Target, the arsenical resistance operon repressor ArsD from Bacillota: MKKMYIYEGAMCCSTGVCGPSPDEELMRVSTLVDKLKKSGASIERYNLTNNTKEFVENKTVNSLLDEKGEDVLPVVIVDDEVVMTAKYPSNEEFYEMLFLDGDAIEETNNDGGSCCSGSGCCC

Starting binder, a nanobody: QVQLQESGGGLVQAGGSLRLSCAASGSSHSLDNMGWYRQAPGKQREFVAISYETLRIVAGSVKGRFTISRDNAKNTVYLQMNSLEPEDTAVYYCNVVVDGQQYWGQGTQVTVSA

Structure prediction before any mutation:
């Protein structure tokens, strides 16, 4: 199971929605992340205002901030690899980063020993 | 209960400089971060600068013009604002985080005339 970390820009509150005109992209991301987490995805969000310690402790993120400043955010990390900077993934990209490739295929099909002993469900 | 006292705002002509100060009191614990935000009328409050340990970050719109500094012995954060422009006109708010809780100052008005 892949782990995603999203290091986000400074926010007036923990959800990133502040003021009278909420950012539509941040609302989209929050809605999708909540949905994905309910489906079992491992996604952690840190923002510069509330979670500054996590930015300093991650050497990769800290170095990006030193080099490029706040404009490098958001930084998306999947399994310790930076996969995106300076923008949020699209809904499609979120699914691709978390679920695309063969991560689940071997598990769903290759538990054949148990399944084959039950008649007709494997291969 | 953390109390924040901001100072240094005022009226300045374009190209001028101001230095804001914010002193935090009422905390017996180390502060996580200290920073500055601003809000122009009818706009969302926006990030200006943040400091934590050795980390110093300013917003892209003020990079090269604004510098954040911090005196941990005084629990005070400073914002040096140079080359001010009329679009920098806003109420500037100090923000601190103590034990995961955000605290805000009352705001200080900065007005930059053309």
């Amino acid at each position: 199971m892949k782990k995603m970390y999203i290091y986000e820009g400074a926010m007036c509150c923990s959800t990133g929605v502040c003021g009278p005109s909420p950012d539509e992209e941040l609302m989209r991301v929050s809605t999708l992340v909540d949905k994905l987490k309910k489906s079992g995805a491992s996604i952690e969000r840190y923002n510069l205002t509330n979670n500054t310690k996590e930015f300093v402790e991650n050497k990769t993120v800290n170095s990006l901030l030193d080099e490029k400043g706040e404009d490098v955010l958001p930084v998306v990390i999947v399994d310790d690899e930076v996969v995106m900077t300076a923008k949020y993934p699209s809904n499609e990209e979120f699914y691709e980063m978390l679920f695309l490739d063969g991560d689940a295929i071997e598990e769903t099909n290759n538990d054949g020993g148990s399944c084959c002993s039950g008649s007709g469900c494997c291969c | 209960q953390v109390q924040l006292q901001e100072s240094g705002g005022g009226l300045v002509q374009a190209g001028g400089s101001l230095r804001l100060s914010c002193a935090a009191s009422g905390s017996s614990h180390s502060l996580d971060n200290m920073g500055w935000y601003r809000q122009a009328p009818g706009k969302q409050r926006e990030f200006v600068a943040i400091s934590y340990e050795t980390l110093r970050i300013v917003a892209g719109s003020v990079k090269g013009r604004f510098t954040i500094s911090r005196d941990n012995a005084k629990n005070t954060v400073y914002l040096q604002m140079n080359s001010l422009e009329p679009e920098d006109t806003a109420v500037y708010y100090c923000n601190v985080v103590v034990d995961g809780q955000q605290y805000w100052g009352q705001g200080t008005q900065v007005t930059v005339s053309a």

The site combines target loop residues, including A10 to C13, S21 and L48 to N50, with helical T52, K53, V56, N62, L65 and E70. Numbering runs sequentially along each chain, without an antibody scheme. All structures and binding effects here come from computation, not experiment.

Each mutant is made from and compared with the baseline, the best design so far. Edits are always to the binder.

Problem. Binder N33 in CDR1 hydrogen-bonds to target T52 and the T49 backbone, and L55 in CDR2 rests against target V56. Is the N33->V + L55->I mutant predicted to be a stronger binder?

Solution. No, far weaker, and no reliable bound arrangement emerges. Valine's side chain cannot form hydrogen bonds, and isoleucine branches closer to the backbone than leucine. Either change could be responsible.

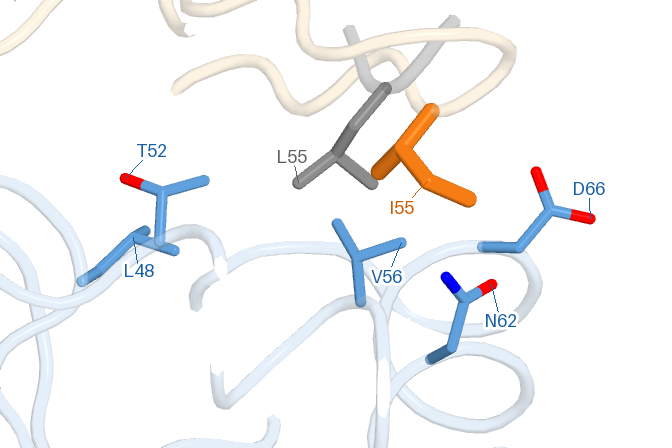
L55->I near target L48, T52, V56, N62 and D66, with the old side chain gray, the new one orange and target residues blue. Here and below, any dashes link polar atoms that lie close in one sampled model; a bond that most other predictions lack is treated as absent in the text.

Problem. Binder D32 in CDR1 has no lasting contact with the target. Is the predicted effect of D32->E on affinity positive, negative, or null?

Solution. Essentially null. Glutamate carries the same charge a little farther out and still finds no partner.

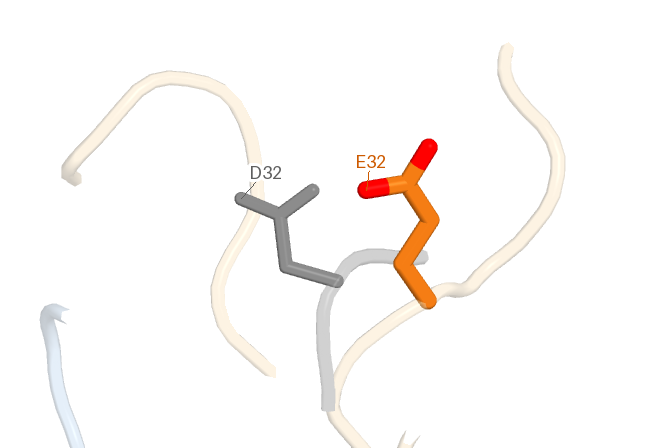
D32->E, with no target residue close enough to draw.

Problem. Binder I50 in CDR2 lies against target L48. Is I50->T predicted to impair binding?

Solution. Yes, it is impaired. Threonine still touches L48 and binder Y37 gains target C12, but binder N33 loses its bond to the target T49 backbone. A smaller, polar side chain is probably a poorer partner for leucine.

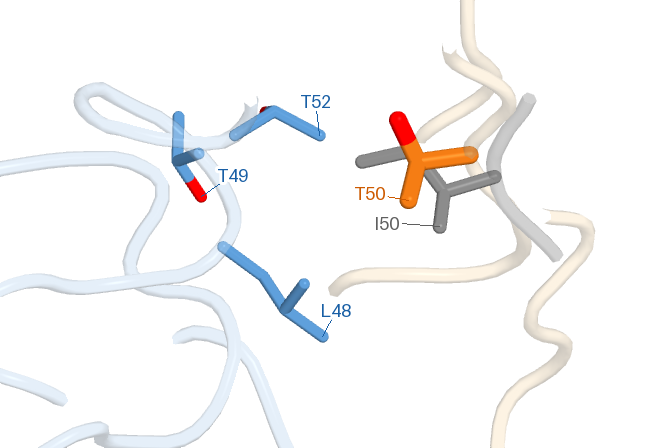
I50->T beside target L48, T49 and T52.

Problem. Neither binder T54 in CDR2 nor V98 in CDR3 steadily touches the target. Would you expect T54->G + V98->R to destabilise the complex?

Solution. No, predicted stability stays about the same. Neither new residue engages the target, which may explain why removing a side chain and adding a charge are tolerated.

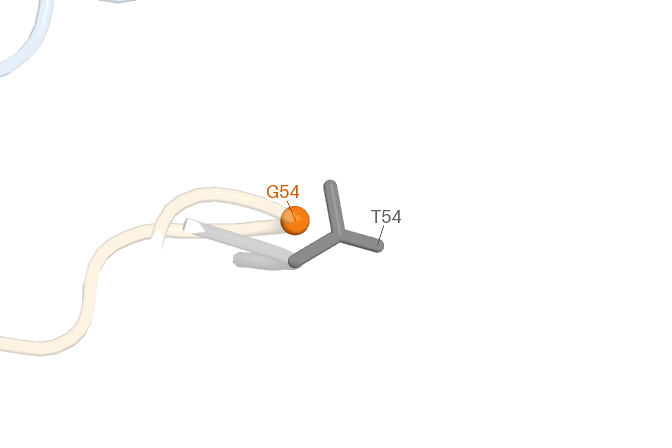
T54->G, with no target residue within drawing range.

Problem. Binder I50 meets target L48, while its CDR2 neighbour Y52 lies across target T52, K53 and V56. Classify predicted binding after I50->F + Y52->W as increased, decreased, or unchanged.

Solution. Greatly decreased, with no dependable placement on the target. Enlarging two nearby side chains may overcrowd this patch, though neither edit can be blamed individually.

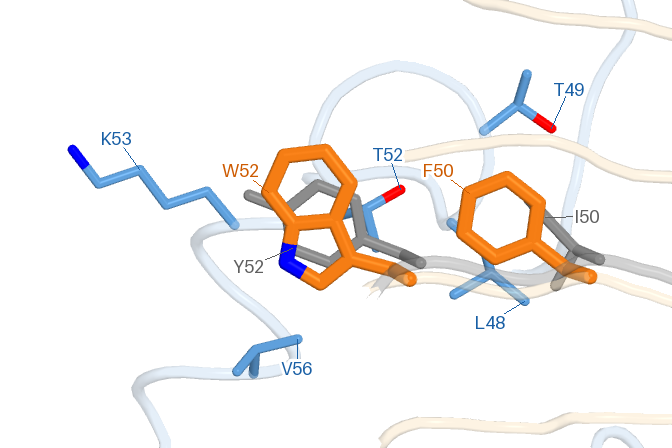
I50->F + Y52->W with target L48, T49, T52, K53 and V56.

Problem. Binder Y52 covers target T52, K53 and V56, while E53 next to it only grazes V56. Is the Y52->H + E53->Y mutant predicted to bind more tightly than the baseline?

Solution. No, more weakly. Histidine meets the same three residues and the new tyrosine still only grazes V56, so the contacts do not explain the loss. The smaller, more polar histidine ring may cover the helix less well, but the other edit could also matter.

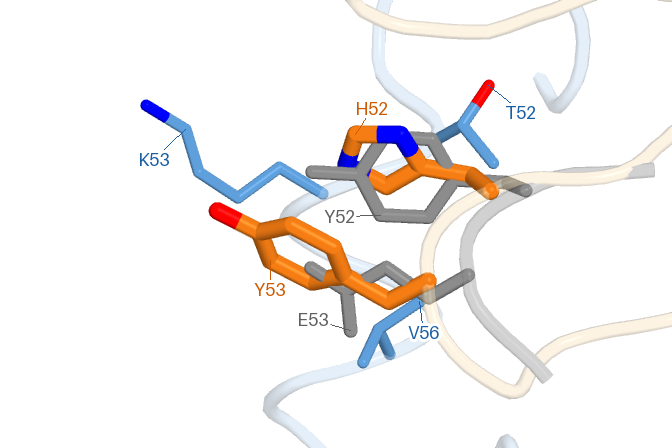
Y52->H + E53->Y alongside target T52, K53 and V56.

Problem. Binder L55 touches only V56 on the target. Is the L55->W mutant predicted to be a stronger binder?

Solution. Yes, far stronger, and it becomes the baseline. Tryptophan contacts target L48, T52, V56 and L65 and hydrogen-bonds to N62. Its broad indole ring probably fills a largely nonpolar hollow, with the ring NH available for the polar bond. Elsewhere, binder Y37 trades target A10 for C12, the binder G60 backbone bonds to target E70, and binder Q102 reaches target C13.

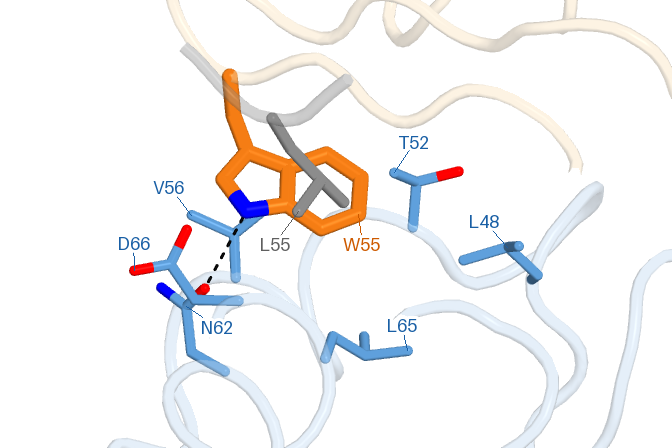
L55->W among target L48, T52, V56, N62, L65 and D66.

Problem. Binder W55 now spans target L48, T52, V56 and L65 and bonds to N62. Is the predicted effect of W55->I on affinity positive, negative, or null?

Solution. Strongly negative. Isoleucine keeps only V56. Binder Y37 returns from target C12 to A10, and binder Q44 gains a bond to the target S21 backbone, without making up the loss. Being hydrophobic is apparently not enough here without the ring's reach and hydrogen bond.

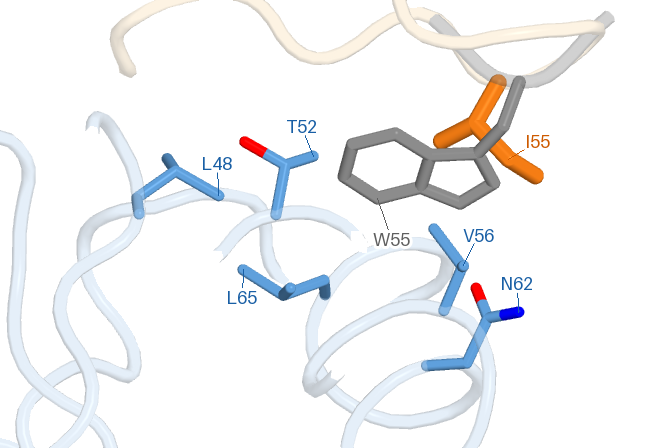
W55->I among target L48, T52, V56, N62 and L65.

Problem. Binder N33 bonds to target T52 and the T49 backbone, and I57 in CDR2 touches target L65 and E70. Is N33->S + I57->L predicted to impair binding?

Solution. No, it improves binding, and both edits join W55 in the baseline. Serine keeps only the T49 backbone bond, while leucine turns from L65 and E70 to target L48. Binder Y37 exchanges target C12 for A10, and binder Q44 gains the bond to the target S21 backbone. Better nonpolar contact around L48 is a plausible cause, but the credit cannot be divided between the edits.

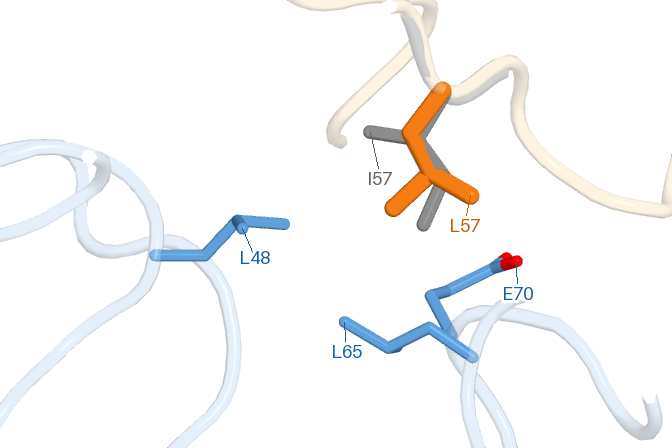
I57->L near target L48, L65 and E70.

Problem. Binder L57 now rests against target L48. Would you expect L57->V to destabilise the complex?

Solution. Yes, the complex is predicted to be less stable. Valine loses L48 and merely brushes target E70. Binder W55 picks up target F55, but the bonds from binder S33 and Q44 to the target backbone disappear. Valine is probably too short to bridge the gap.

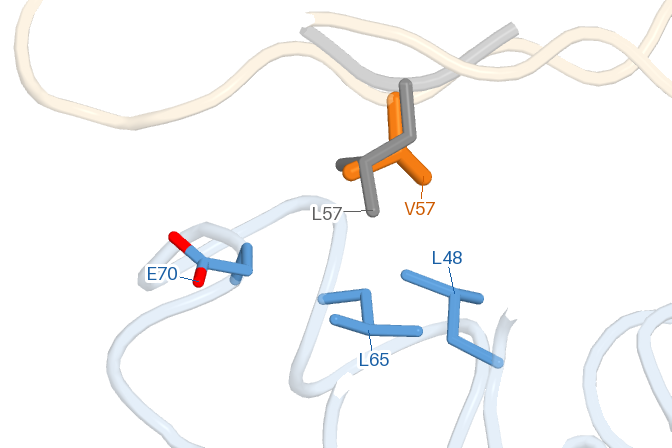
L57->V near target L48, L65 and E70.

Problem. Consider again binder L57 and its contact with target L48. Classify predicted binding after L57->T as increased, decreased, or unchanged.

Solution. Decreased. Threonine makes only glancing contact with L48. It is about valine's size and fares similarly, which suggests that lost reach matters more than added polarity.

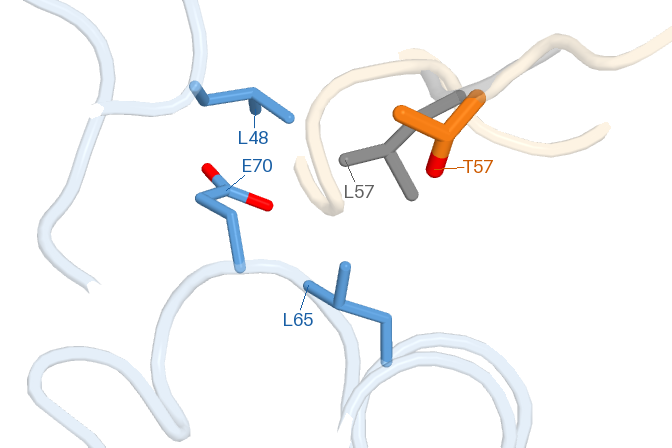
L57->T with target L48, L65 and E70.

Problem. Binder S30 in CDR1 has no persistent target contact. Is the S30->E mutant predicted to bind more tightly than the baseline?

Solution. No, binding is essentially unchanged. The glutamate also stays clear of the target, so its charge presumably has little to act on.

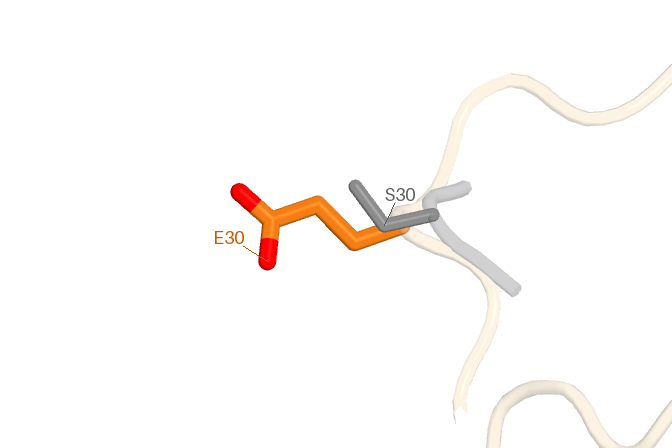
S30->E, with no target residue near enough to show.

Problem. Binder V98 makes no regular contact with the target. Is the V98->I mutant predicted to be a stronger binder?

Solution. No, it binds about as well. The extra carbon finds no partner. Binder Q44 loses its bond to the target S21 backbone, which suggests that this bond contributes little.

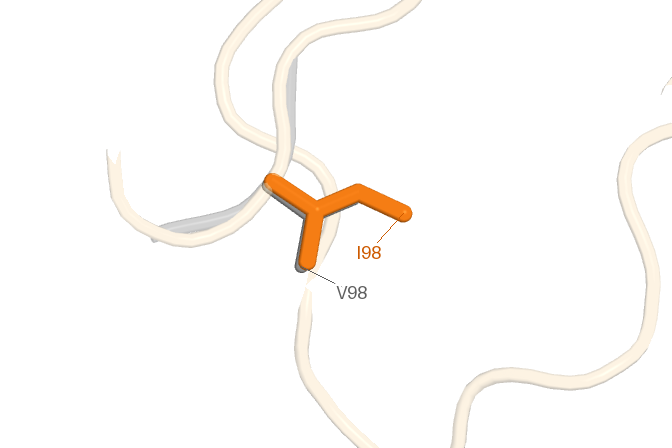
V98->I, with no target residue close enough to appear.

Problem. Binder Y52 lies across target T52, K53 and V56. Is the predicted effect of Y52->T on affinity positive, negative, or null?

Solution. Negative. The new threonine touches only target T52. Binder I50 also gains that residue, but binder S33 loses its bond to the target T49 backbone and binder L57 loses target L48. The tyrosine ring probably both covers the helix and helps seat nearby binder residues.

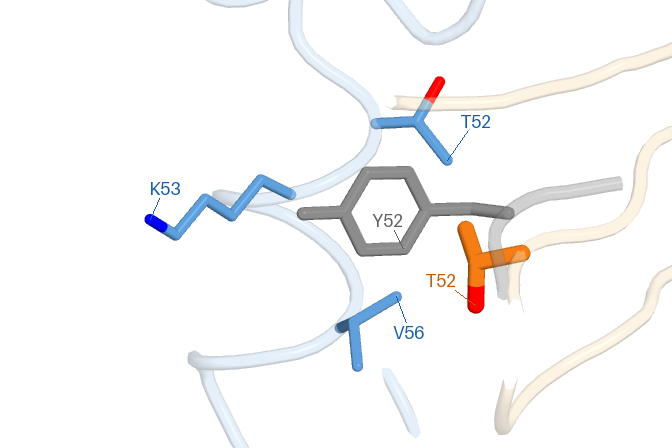
Y52->T facing target T52, K53 and V56.

Problem. Binder W55 sits among target L48, T52, V56 and L65 and bonds to N62. Is W55->N predicted to impair binding?

Solution. Yes, severely, and the binder no longer settles into a convincing position. Asparagine can donate a hydrogen bond but offers little nonpolar surface. Together with the leucine and isoleucine results, this suggests a need for a large, mostly hydrophobic side chain.

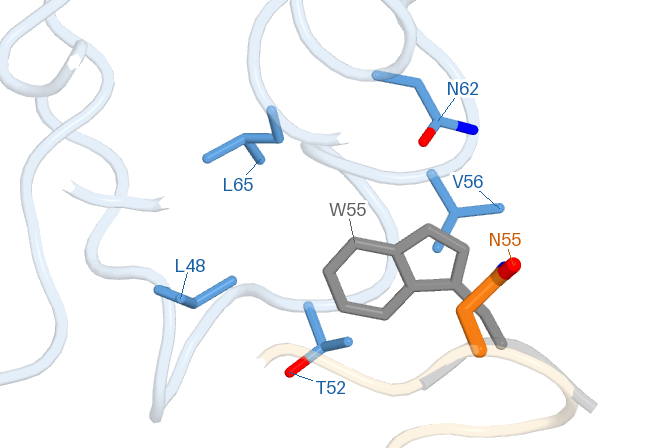
W55->N with target L48, T52, V56, N62 and L65.

Problem. Binder L57 leans on target L48. Would you expect L57->G to destabilise the complex?

Solution. Yes, the predicted destabilisation is large. Glycine keeps no steady target contact, and binder Q44 loses its bond to the target S21 backbone. Removing the side chain costs more than shortening it, probably by leaving a larger gap and perhaps by loosening the binder's backbone.

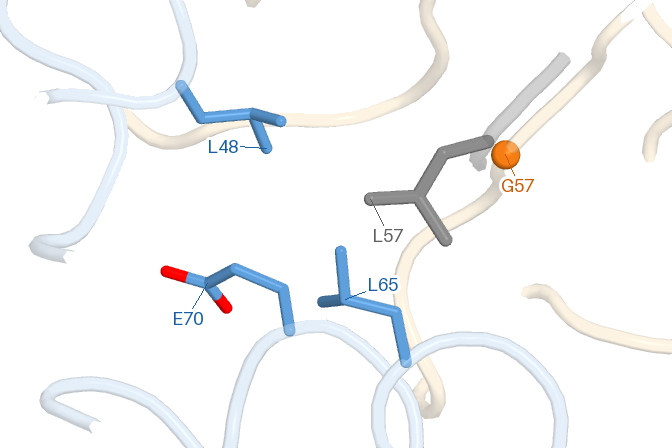
L57->G near target L48, L65 and E70.

Problem. Binder T54 adjoins W55 but has no steady target contact itself. Classify predicted binding after T54->G alone as increased, decreased, or unchanged.

Solution. About unchanged. Glycine makes no lasting contact either, so the threonine side chain seems dispensable despite its important neighbour.

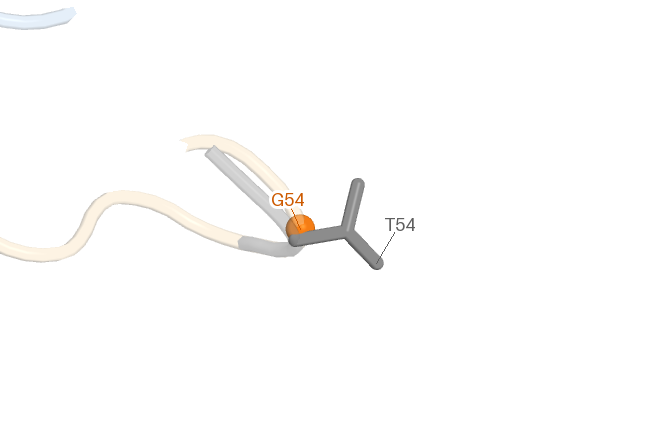
T54->G, with no target residue close enough to draw.

Problem. Binder V98 and Q101, both in CDR3, lack regular target contacts. Is the V98->I + Q101->L mutant predicted to bind more tightly than the baseline?

Solution. No, binding is much the same. Neither new side chain engages the target, so the added hydrophobic surface probably goes unused.

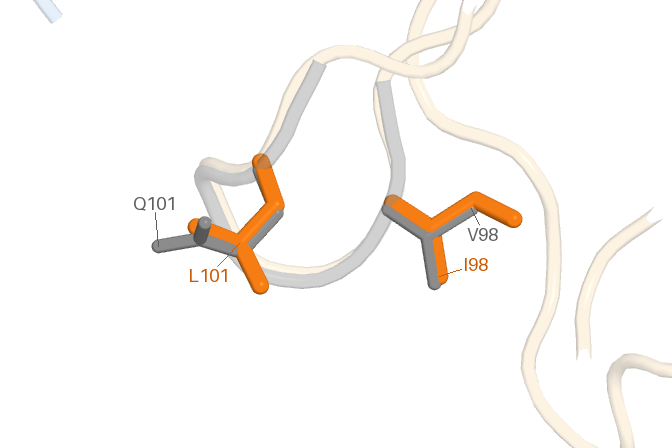
V98->I + Q101->L, with no target residue within drawing range.

The best design overall carries N33->S + L55->W + I57->L. It is predicted to bind far better than the starting nanobody, with a confidently modelled interface.

Its sequence: QVQLQESGGGLVQAGGSLRLSCAASGSSHSLDSMGWYRQAPGKQREFVAISYETWRLVAGSVKGRFTISRDNAKNTVYLQMNSLEPEDTAVYYCNVVVDGQQYWGQGTQVTVSA

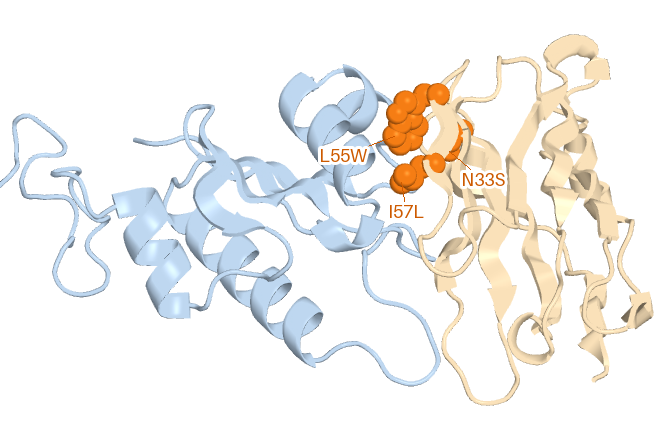
The whole final complex, with the target pale blue, the binder pale orange and side chains that differ from the start as orange spheres.

Against this target, the predictions favor a closely fitted CDR2 around target L48 and the nearby helices. Binder position 55 matters most clearly, preferring tryptophan, which covers target L48, T52, V56 and L65 and bonds to N62. Position 57 favors leucine, long enough to reach target L48, and position 50 favors isoleucine over threonine against the same residue. Position 52 does best with tyrosine across target T52, K53 and V56. At position 33, a small polar side chain keeps the bond to the target T49 backbone, though serine was never tested alone.

The modelled interface also uses binder residues that were never edited, so their preferences are unknown. Y37, F47 and W104 set aromatic rings against target A10, C12, L48 and E70. V97 touches target T49, while Y37, Q44, G60 and Q102 supply hydrogen bonds.

The predictions argue against smaller side chains at binder positions 50, 52, 55 and 57, and against enlarging 50 and 52 together. Edits at 30, 32, 54, 98 and 101, which make no steady target contact, bring no clear predicted gain.